Designing a minibinder against ribosomal protein bL9

The target is bL9, a protein of the large ribosomal subunit, here from Actinomycetes. The site spans helices, strands and loops, mixing nonpolar patches with charged side chains.

Target sequence: MKVILTHEVSNLGAPGDVVEVKPGYARNFLFRRGLATQWTKGAQKQVDALAAGRQARAVKSLEEAQSVKGNLEAKTYSVSAHASDSGRLFGAVTSKEIAEAVAADGGLQIDRRTVEIPDPIKSTGPATALVRLHPEVQATVQLEVVAG

The 79-residue starting binder, our initial parent: GSEAEENEEDARWLEEQAAKDKYNMEKYRRLAKEAYRRYLDEGGTAARWDEFVYYYRAKERYEWYYEVTALFARLLREQ

Predicted structure:
């Protein structure tokens, strides 16, 4: 017997899942406890419509974030900083300076507060920062720190 | 007993579950918004991002649960 779950059931599934079960299990446990309903073509169409709308929004959101990631990762951004003759910076590169460098080269506007610098950038040369774009998407932004 | 009495009990149970799912969805939506605000306020730390993602994913889960449970509560009432 096919049933549609209306509640999470351990080792069976989540709401909206279609599962095949023994008819006695459906009648005596699932239906009596409101954990499932009998599968119908009409109910399936309604669940499919909900799932399709949710999936379309999730895919669109993910693709938009991945596009921004691709644009951010396609370049190396130049960051000017005050440095000694040895290349040591007088102060670490800030997220604000990184966001400004990105905006200056190609016009992408990113919020400096979303720029993460896991390892402080205290010298001239190559460096990286992370930009969080989506729960499943982050960009690794390539930087070249130059004395200026 | 009767089938009408069982359908009424089932409808009330589904409506109660939908209300619980909606409450949790709204709760985690608020927590996600607050966590994201803290992430921004504290300068983008990984720990604050992970907190935001946890609440965001919980909100997404209860949103789906609510949509399905509310659908079936409505379908049962229309029978």
């Amino acid at each position: 017997m096919k049933v549609i779950l209306t509640h999470e059931v351990s080792n069976l599934g989540a709401p909206g899942d279609v599962v095949e079960v023994k008819p006695g299990y459906a009648r005596n446990f699932l239906f009596r406890r409101g954990l499932a309903t009998q599968w119908t073509k009409g109910a399936q169409k309604q669940v499919d419509a909900l799932a399709a709308g949710r999936q379309a929004r999730a895919v669109k959101s993910l693709e938009e974030a991945q596009s921004v990631k691709g644009n951010l990762e396609a370049k190396t951004y130049s960051v000017s900083a005050h440095a000694s003759d040895s290349g040591r910076l007088f102060g670490a590169v800030t997220s604000k300076e990184i966001a400004e460098a990105v905006a200056a080269d190609g016009g992408l506007q990113i919020d400096r507060r979303t720029v993460e610098i896991p390892d402080p950038i205290k010298s001239t040369g190559p460096a990286t920062a992370l930009v969080r774009l989506h729960p499943e998407v982050q960009a690794t932004v390539q930087l070249e720190v130059v004395a200026g | 007993g009767s089938e009408a009495e069982e359908n009424e009990e089932d409808a009330r149970w589904l409506e109660e579950q939908a209300a619980k799912d909606k409450y949790n969805m709204e709760k985690y939506r608020r927590l996600a918004k607050e966590a994201y605000r803290r992430y921004l306020d504290e300068g983008g730390t990984a720990a604050r991002w992970d907190e935001f993602v946890y609440y965001y994913r919980a909100k997404e889960r209860y949103e789906w649960y609510y949509e399905v449970t509310a659908l079936f509560a409505r379908l049962l009432r229309e029978q």

All structures and effects on binding here are computed, not measured. Each candidate is compared with the parent, the best design so far.

Problem: Binder L40, in helix 1, rests against target R113. Would L40W hurt how this binder sticks to the target?

Solution: Yes, it is predicted to hurt badly. Tryptophan hydrogen-bonds to the target's R113 backbone and spreads across R113 through E116 and R132, but binder Y39 and W49 lose their packing with target T114 and H134, respectively. The large ring probably disturbs its neighbours' fit.

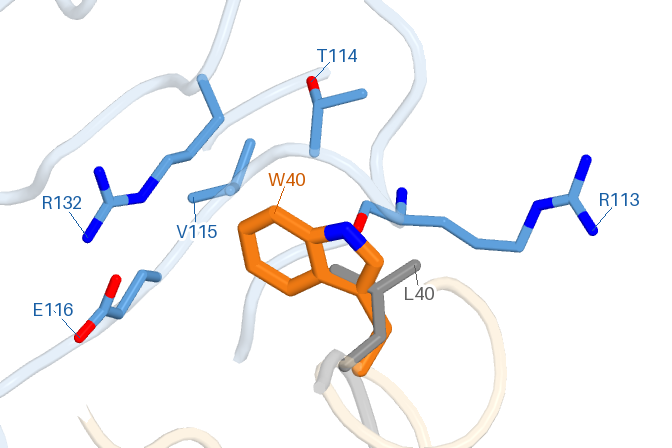
L40W (old side chain gray, new orange) with target R113, T114, V115, E116 and R132 in blue, the old binder overlaid on the new pose. Each close-up shows one of several predicted models, with close polar atoms joined by dashes; a bond that most other predictions lack is treated as absent in the text.

Problem: Binder L71, in helix 2, touches target Q46, V47 and L50. Does L71V belong under stronger binder, weaker binder, or no change?

Solution: No change is predicted. The shorter valine keeps Q46 and L50, suggesting that reaching V47 from here is dispensable.

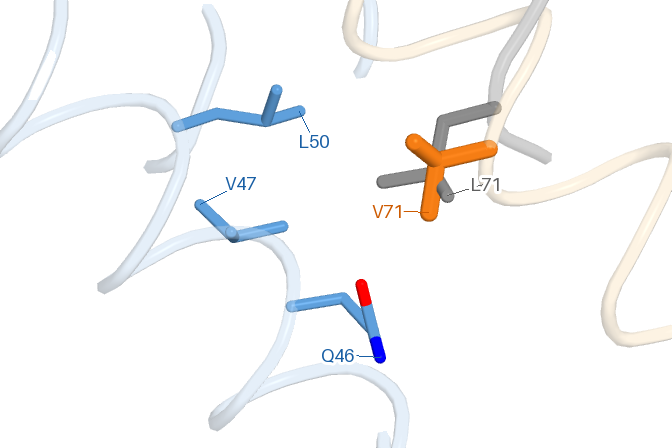
L71V with target Q46, V47 and L50.

Problem: Binder Y56, in helix 2, lies against target P135. Is binding enhanced by Y56W?

Solution: No, predicted binding is essentially unaltered. Tryptophan still covers P135, now joined by binder F52. Either aromatic face seems to suit the proline ring.

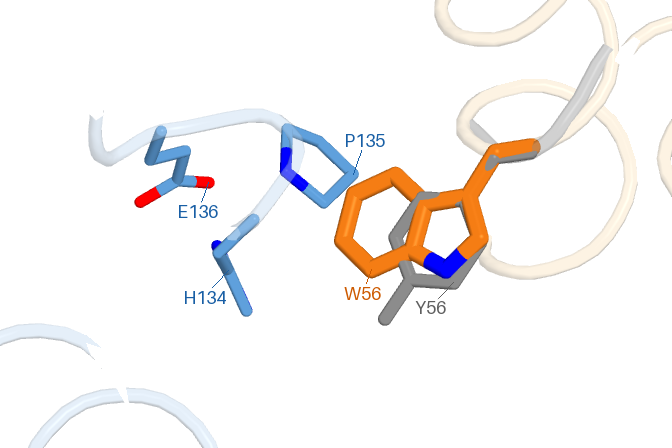
Y56W with target H134, P135 and E136.

Problem: Binder E63, in helix 2, forms a salt bridge with target R54. What is E63F likely to do to binding?

Solution: It is predicted to diminish it sharply. Phenylalanine finds no lasting contact, and binder Y39 loses its hydrogen bond to target E116. Removing the charge pair is the likeliest cause.

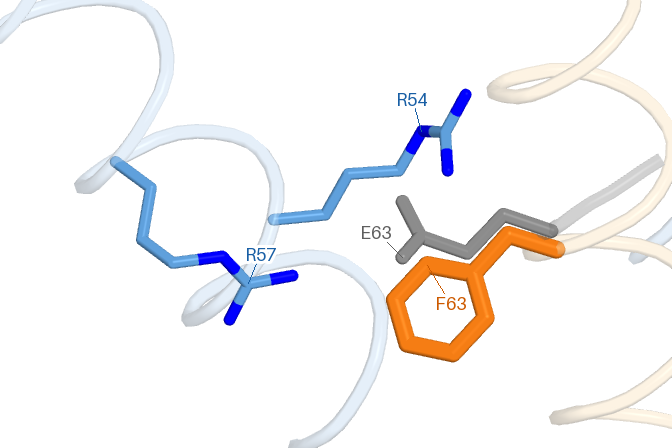
E63F with target R54 and R57.

Problem: Binder E60, in helix 2, holds target R54 through a salt bridge and a backbone hydrogen bond. Does E60D render the binder less effective?

Solution: No; it is modelled as about equally effective. Aspartate is shorter but keeps the charge and both interactions.

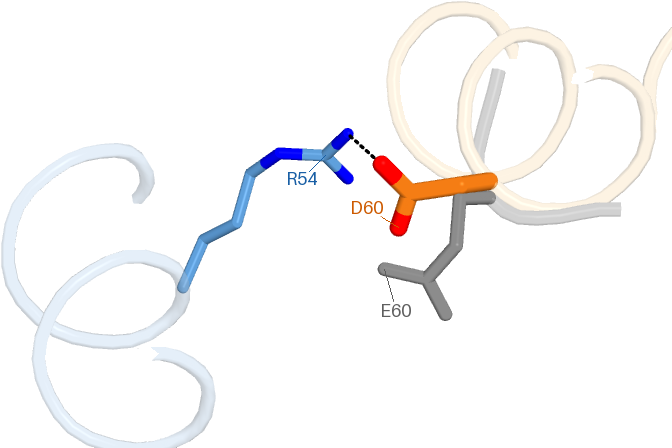
E60D with target R54.

Problem: Binder R57, in helix 2, only grazes target P135 and E136. Would R57K hurt binding?

Solution: No real effect is expected. Lysine makes no persistent contact, but there is apparently little to lose.

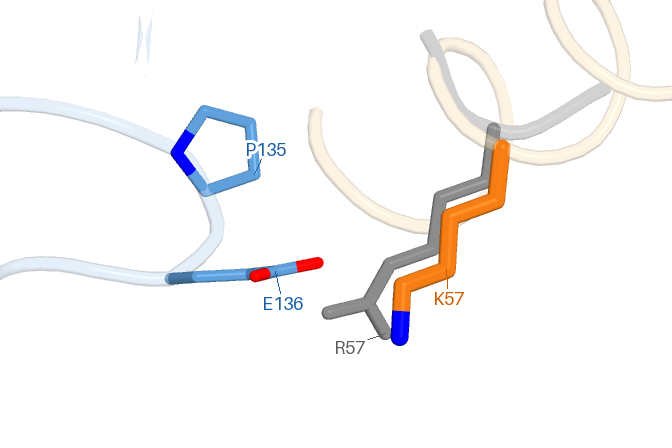
Binder R57K with target P135 and E136.

Problem: Binder F72, in helix 2, nestles among target I4, T6, T37, A43 and V47. Which bin takes F72Y: stronger, weaker, or unchanged?

Solution: Unchanged, by prediction. Tyrosine keeps those neighbours, and binder D21 now touches target H7. The patch seems to tolerate the added hydroxyl.

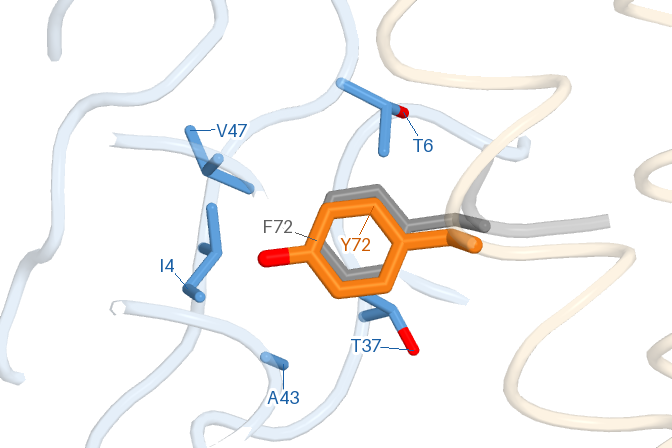
F72Y with target I4, T6, T37, A43 and V47.

Problem: Binder Y39, in helix 1, leans on target T114 and hydrogen-bonds to E116. Does Y39E enhance binding?

Solution: No, predicted binding is greatly diminished. Glutamate keeps neither contact, although binder Y36 moves onto target T114. Losing the ring, or placing an acid near target E116, could be responsible.

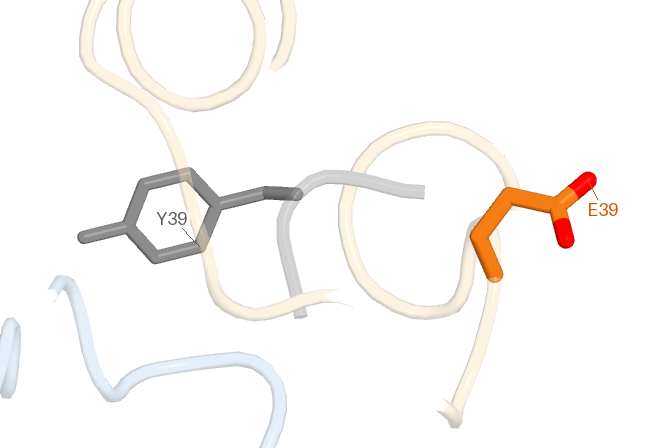
Y39E, with the old binder overlaid on the new pose and no target residue close enough to draw.

Problem: Binder F52, in helix 2, just brushes target P135. What is F52I likely to do?

Solution: Next to nothing, the prediction says. Isoleucine has no regular partner, suggesting a peripheral position. Elsewhere, binder Y39 shifts its packing from target T114 to E116, and binder D41 forms a salt bridge with target R113.

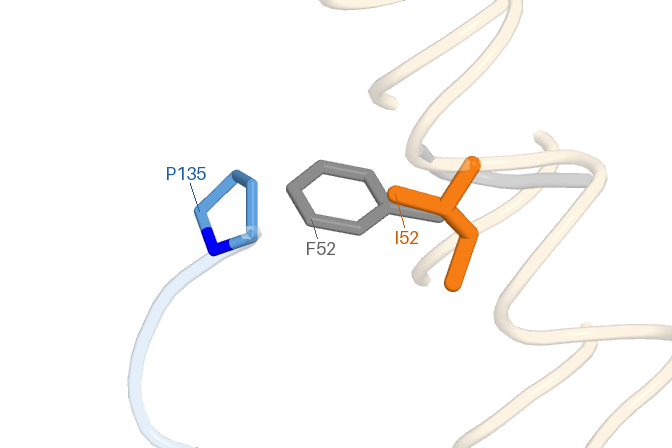
F52I with target P135.

Problem: Binder Y65, in helix 2, hydrogen-bonds to target E8 and touches P15. Does Y65R make the binder less effective?

Solution: No; computed binding is about the same. Arginine forms a salt bridge with target E8, which may offset the lost P15 packing.

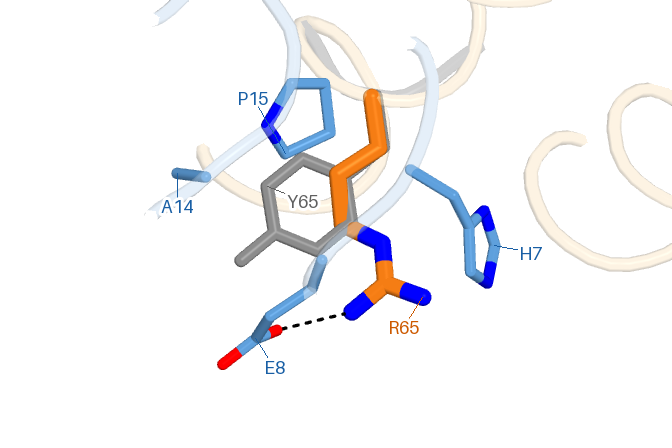
Y65R with target H7, E8, A14 and P15.

Problem: Binder W64, in helix 2, lies across target L50, A51 and R54 and hydrogen-bonds to the P15 backbone. Would W64Q hurt?

Solution: Yes, it is predicted to hurt. Glutamine keeps the hydrogen bond and touches P15 and R54, but leaves L50 and A51, while binder E60 loses its backbone hydrogen bond to R54. Tryptophan's broad nonpolar surface probably matters here.

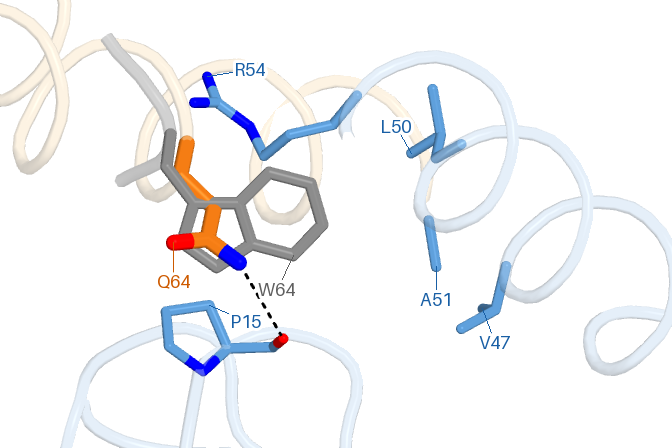
W64Q with target P15, V47, L50, A51 and R54.

Problem: The parent's Y39 still meets target T114 and E116. Where does Y39K fall: stronger binder, weaker binder, or no change?

Solution: A far weaker binder is predicted. Lysine makes no stable contact, even with E116, and binder Y36 again takes up T114. Since both charges fare badly, losing tyrosine explains more than repulsion does.

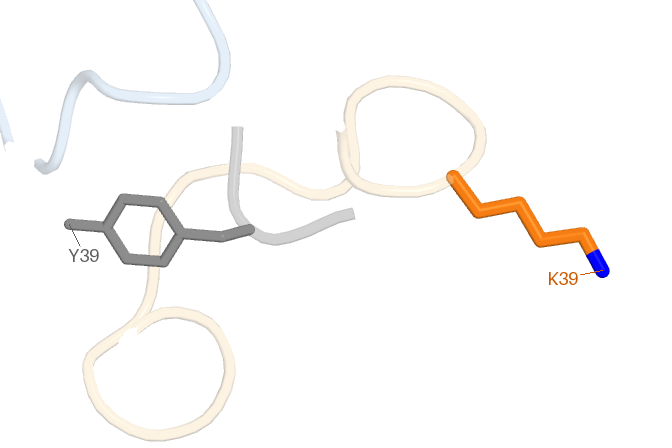
Y39K, with the old binder overlaid on the new pose and no target residue near enough to show.

Problem: Binder G44, in the loop between the helices, shares a backbone-to-backbone hydrogen bond with target R113. Is binding enhanced by G44A?

Solution: Yes, predicted binding is enhanced, and this candidate becomes the parent. Alanine trades that bond for packing against target E116. Binder D41 gains a salt bridge to R113 and binder A46 a backbone hydrogen bond to E116, while binder Y39 leaves target T114. Being less flexible than glycine, alanine may settle the loop in a useful shape.

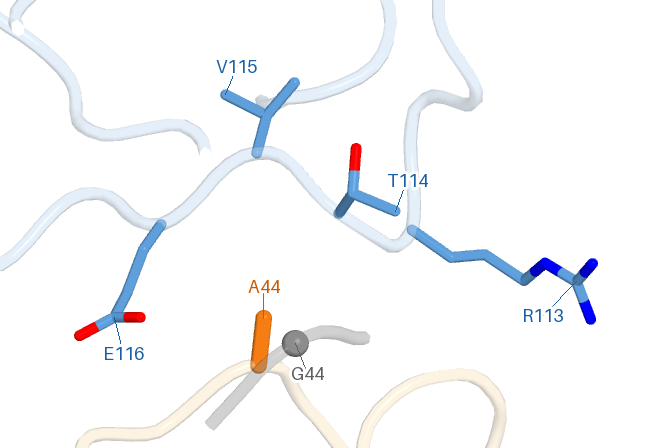
G44A with target R113, T114, V115 and E116.

Problem: The parent's loop residue A44 now touches target E116. What is A44P likely to do?

Solution: Little change is expected, so alanine stays. Proline contacts target T114 and E116, while binder Y39 loses its hydrogen bond to E116. Proline also restricts the backbone, consistent with a firmer loop being useful.

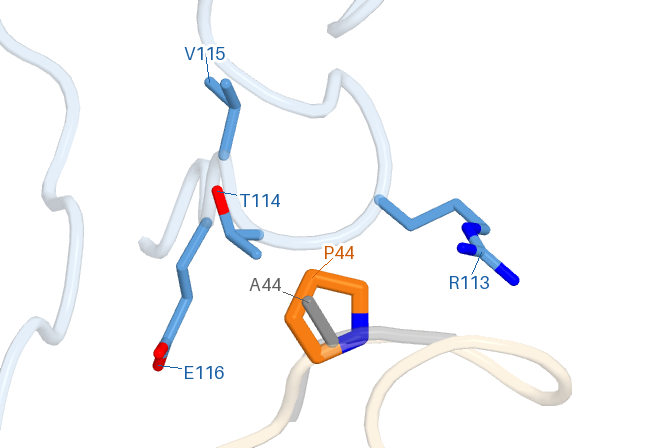
A44P with target R113, T114, V115 and E116.

Problem: The binder's own E8, in helix 1, has no consistent contact with the target. Does E8R render the binder less effective?

Solution: No, it is predicted to be more effective, and E8R joins G44A in the parent. Arginine has no consistent contact either. Binder W13 shifts from target R33 and G34 to R32, binder L14 and Q17 reach G34, and binder W64 loses its hydrogen bond to target P15. These shifts do not clearly explain the gain.

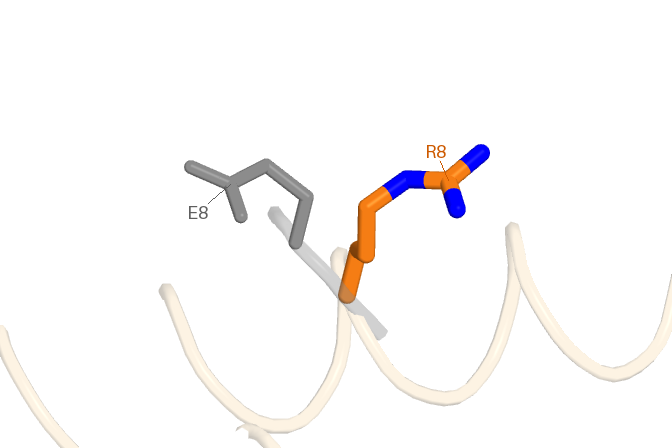
Binder E8R, with no target residue close enough to draw.

Problem: Binder A46, early in helix 2, makes a backbone hydrogen bond to target E116. Would A46R hurt binding?

Solution: No real effect is predicted, and the parent stands. Arginine only skims target E116 and R132; an opposite charge nearby does not guarantee a salt bridge.

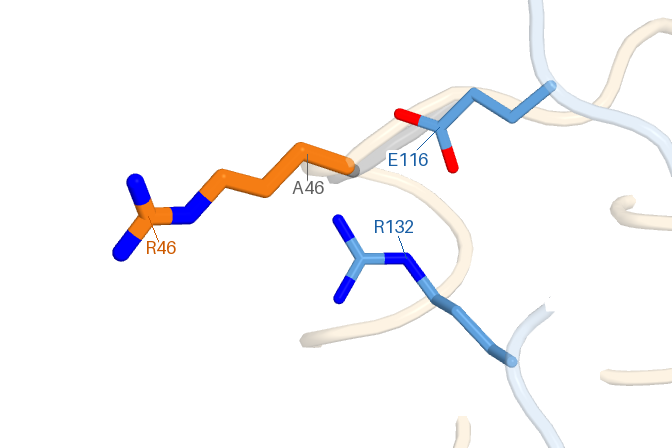
A46R with target E116 and R132.

Problem: In this parent, binder V68 in helix 2 sits against target T6 and V47. How would you sort V68L: stronger, weaker, or unchanged?

Solution: Stronger, by prediction, and the substitution is kept. Leucine retains both neighbours and also reaches target P15, probably filling the space more completely.

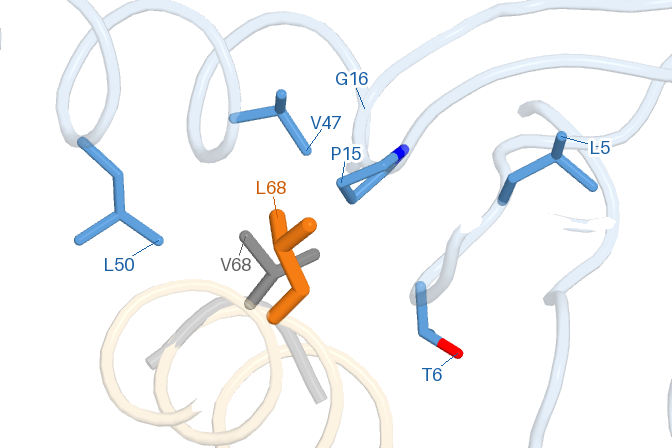
V68L with target L5, T6, P15, G16, V47 and L50.

The best design overall is E8R/G44A/V68L, predicted to bind far better than the start, with a confidently modelled interface.

Its sequence: GSEAEENREDARWLEEQAAKDKYNMEKYRRLAKEAYRRYLDEGATAARWDEFVYYYRAKERYEWYYELTALFARLLREQ

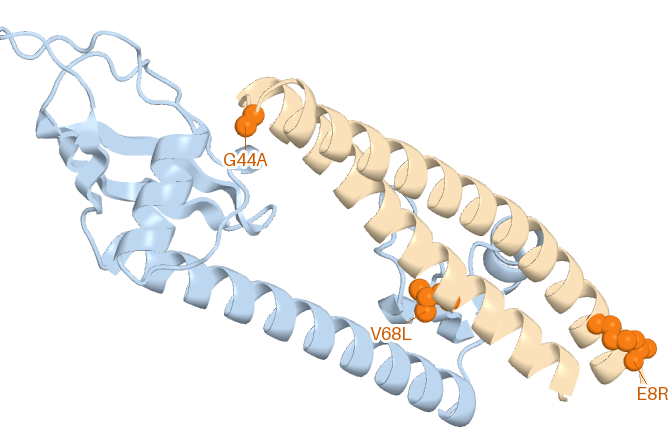
The final complex, with the target pale blue, the binder pale orange and the E8R/G44A/V68L side chains as orange spheres.

What, then, does this target want? Along binder helix 2, the predictions favor nonpolar coverage: tryptophan at 64 against target L50 and A51, and leucine at 68 among target T6, P15 and V47. Phenylalanine or tyrosine serves at binder 72, leucine or valine at 71, and tyrosine or tryptophan at 56, over target P135. They also favor keeping an acid at binder 63, opposite target R54.

Near target R113 through E116, the predictions favor binder Y39, L40, and alanine or proline over glycine at 44. Arginine at binder 8 is favored too, for unclear reasons. They argue against a charge at 39, tryptophan's bulk at 40, phenylalanine at 63 and glutamine at 64.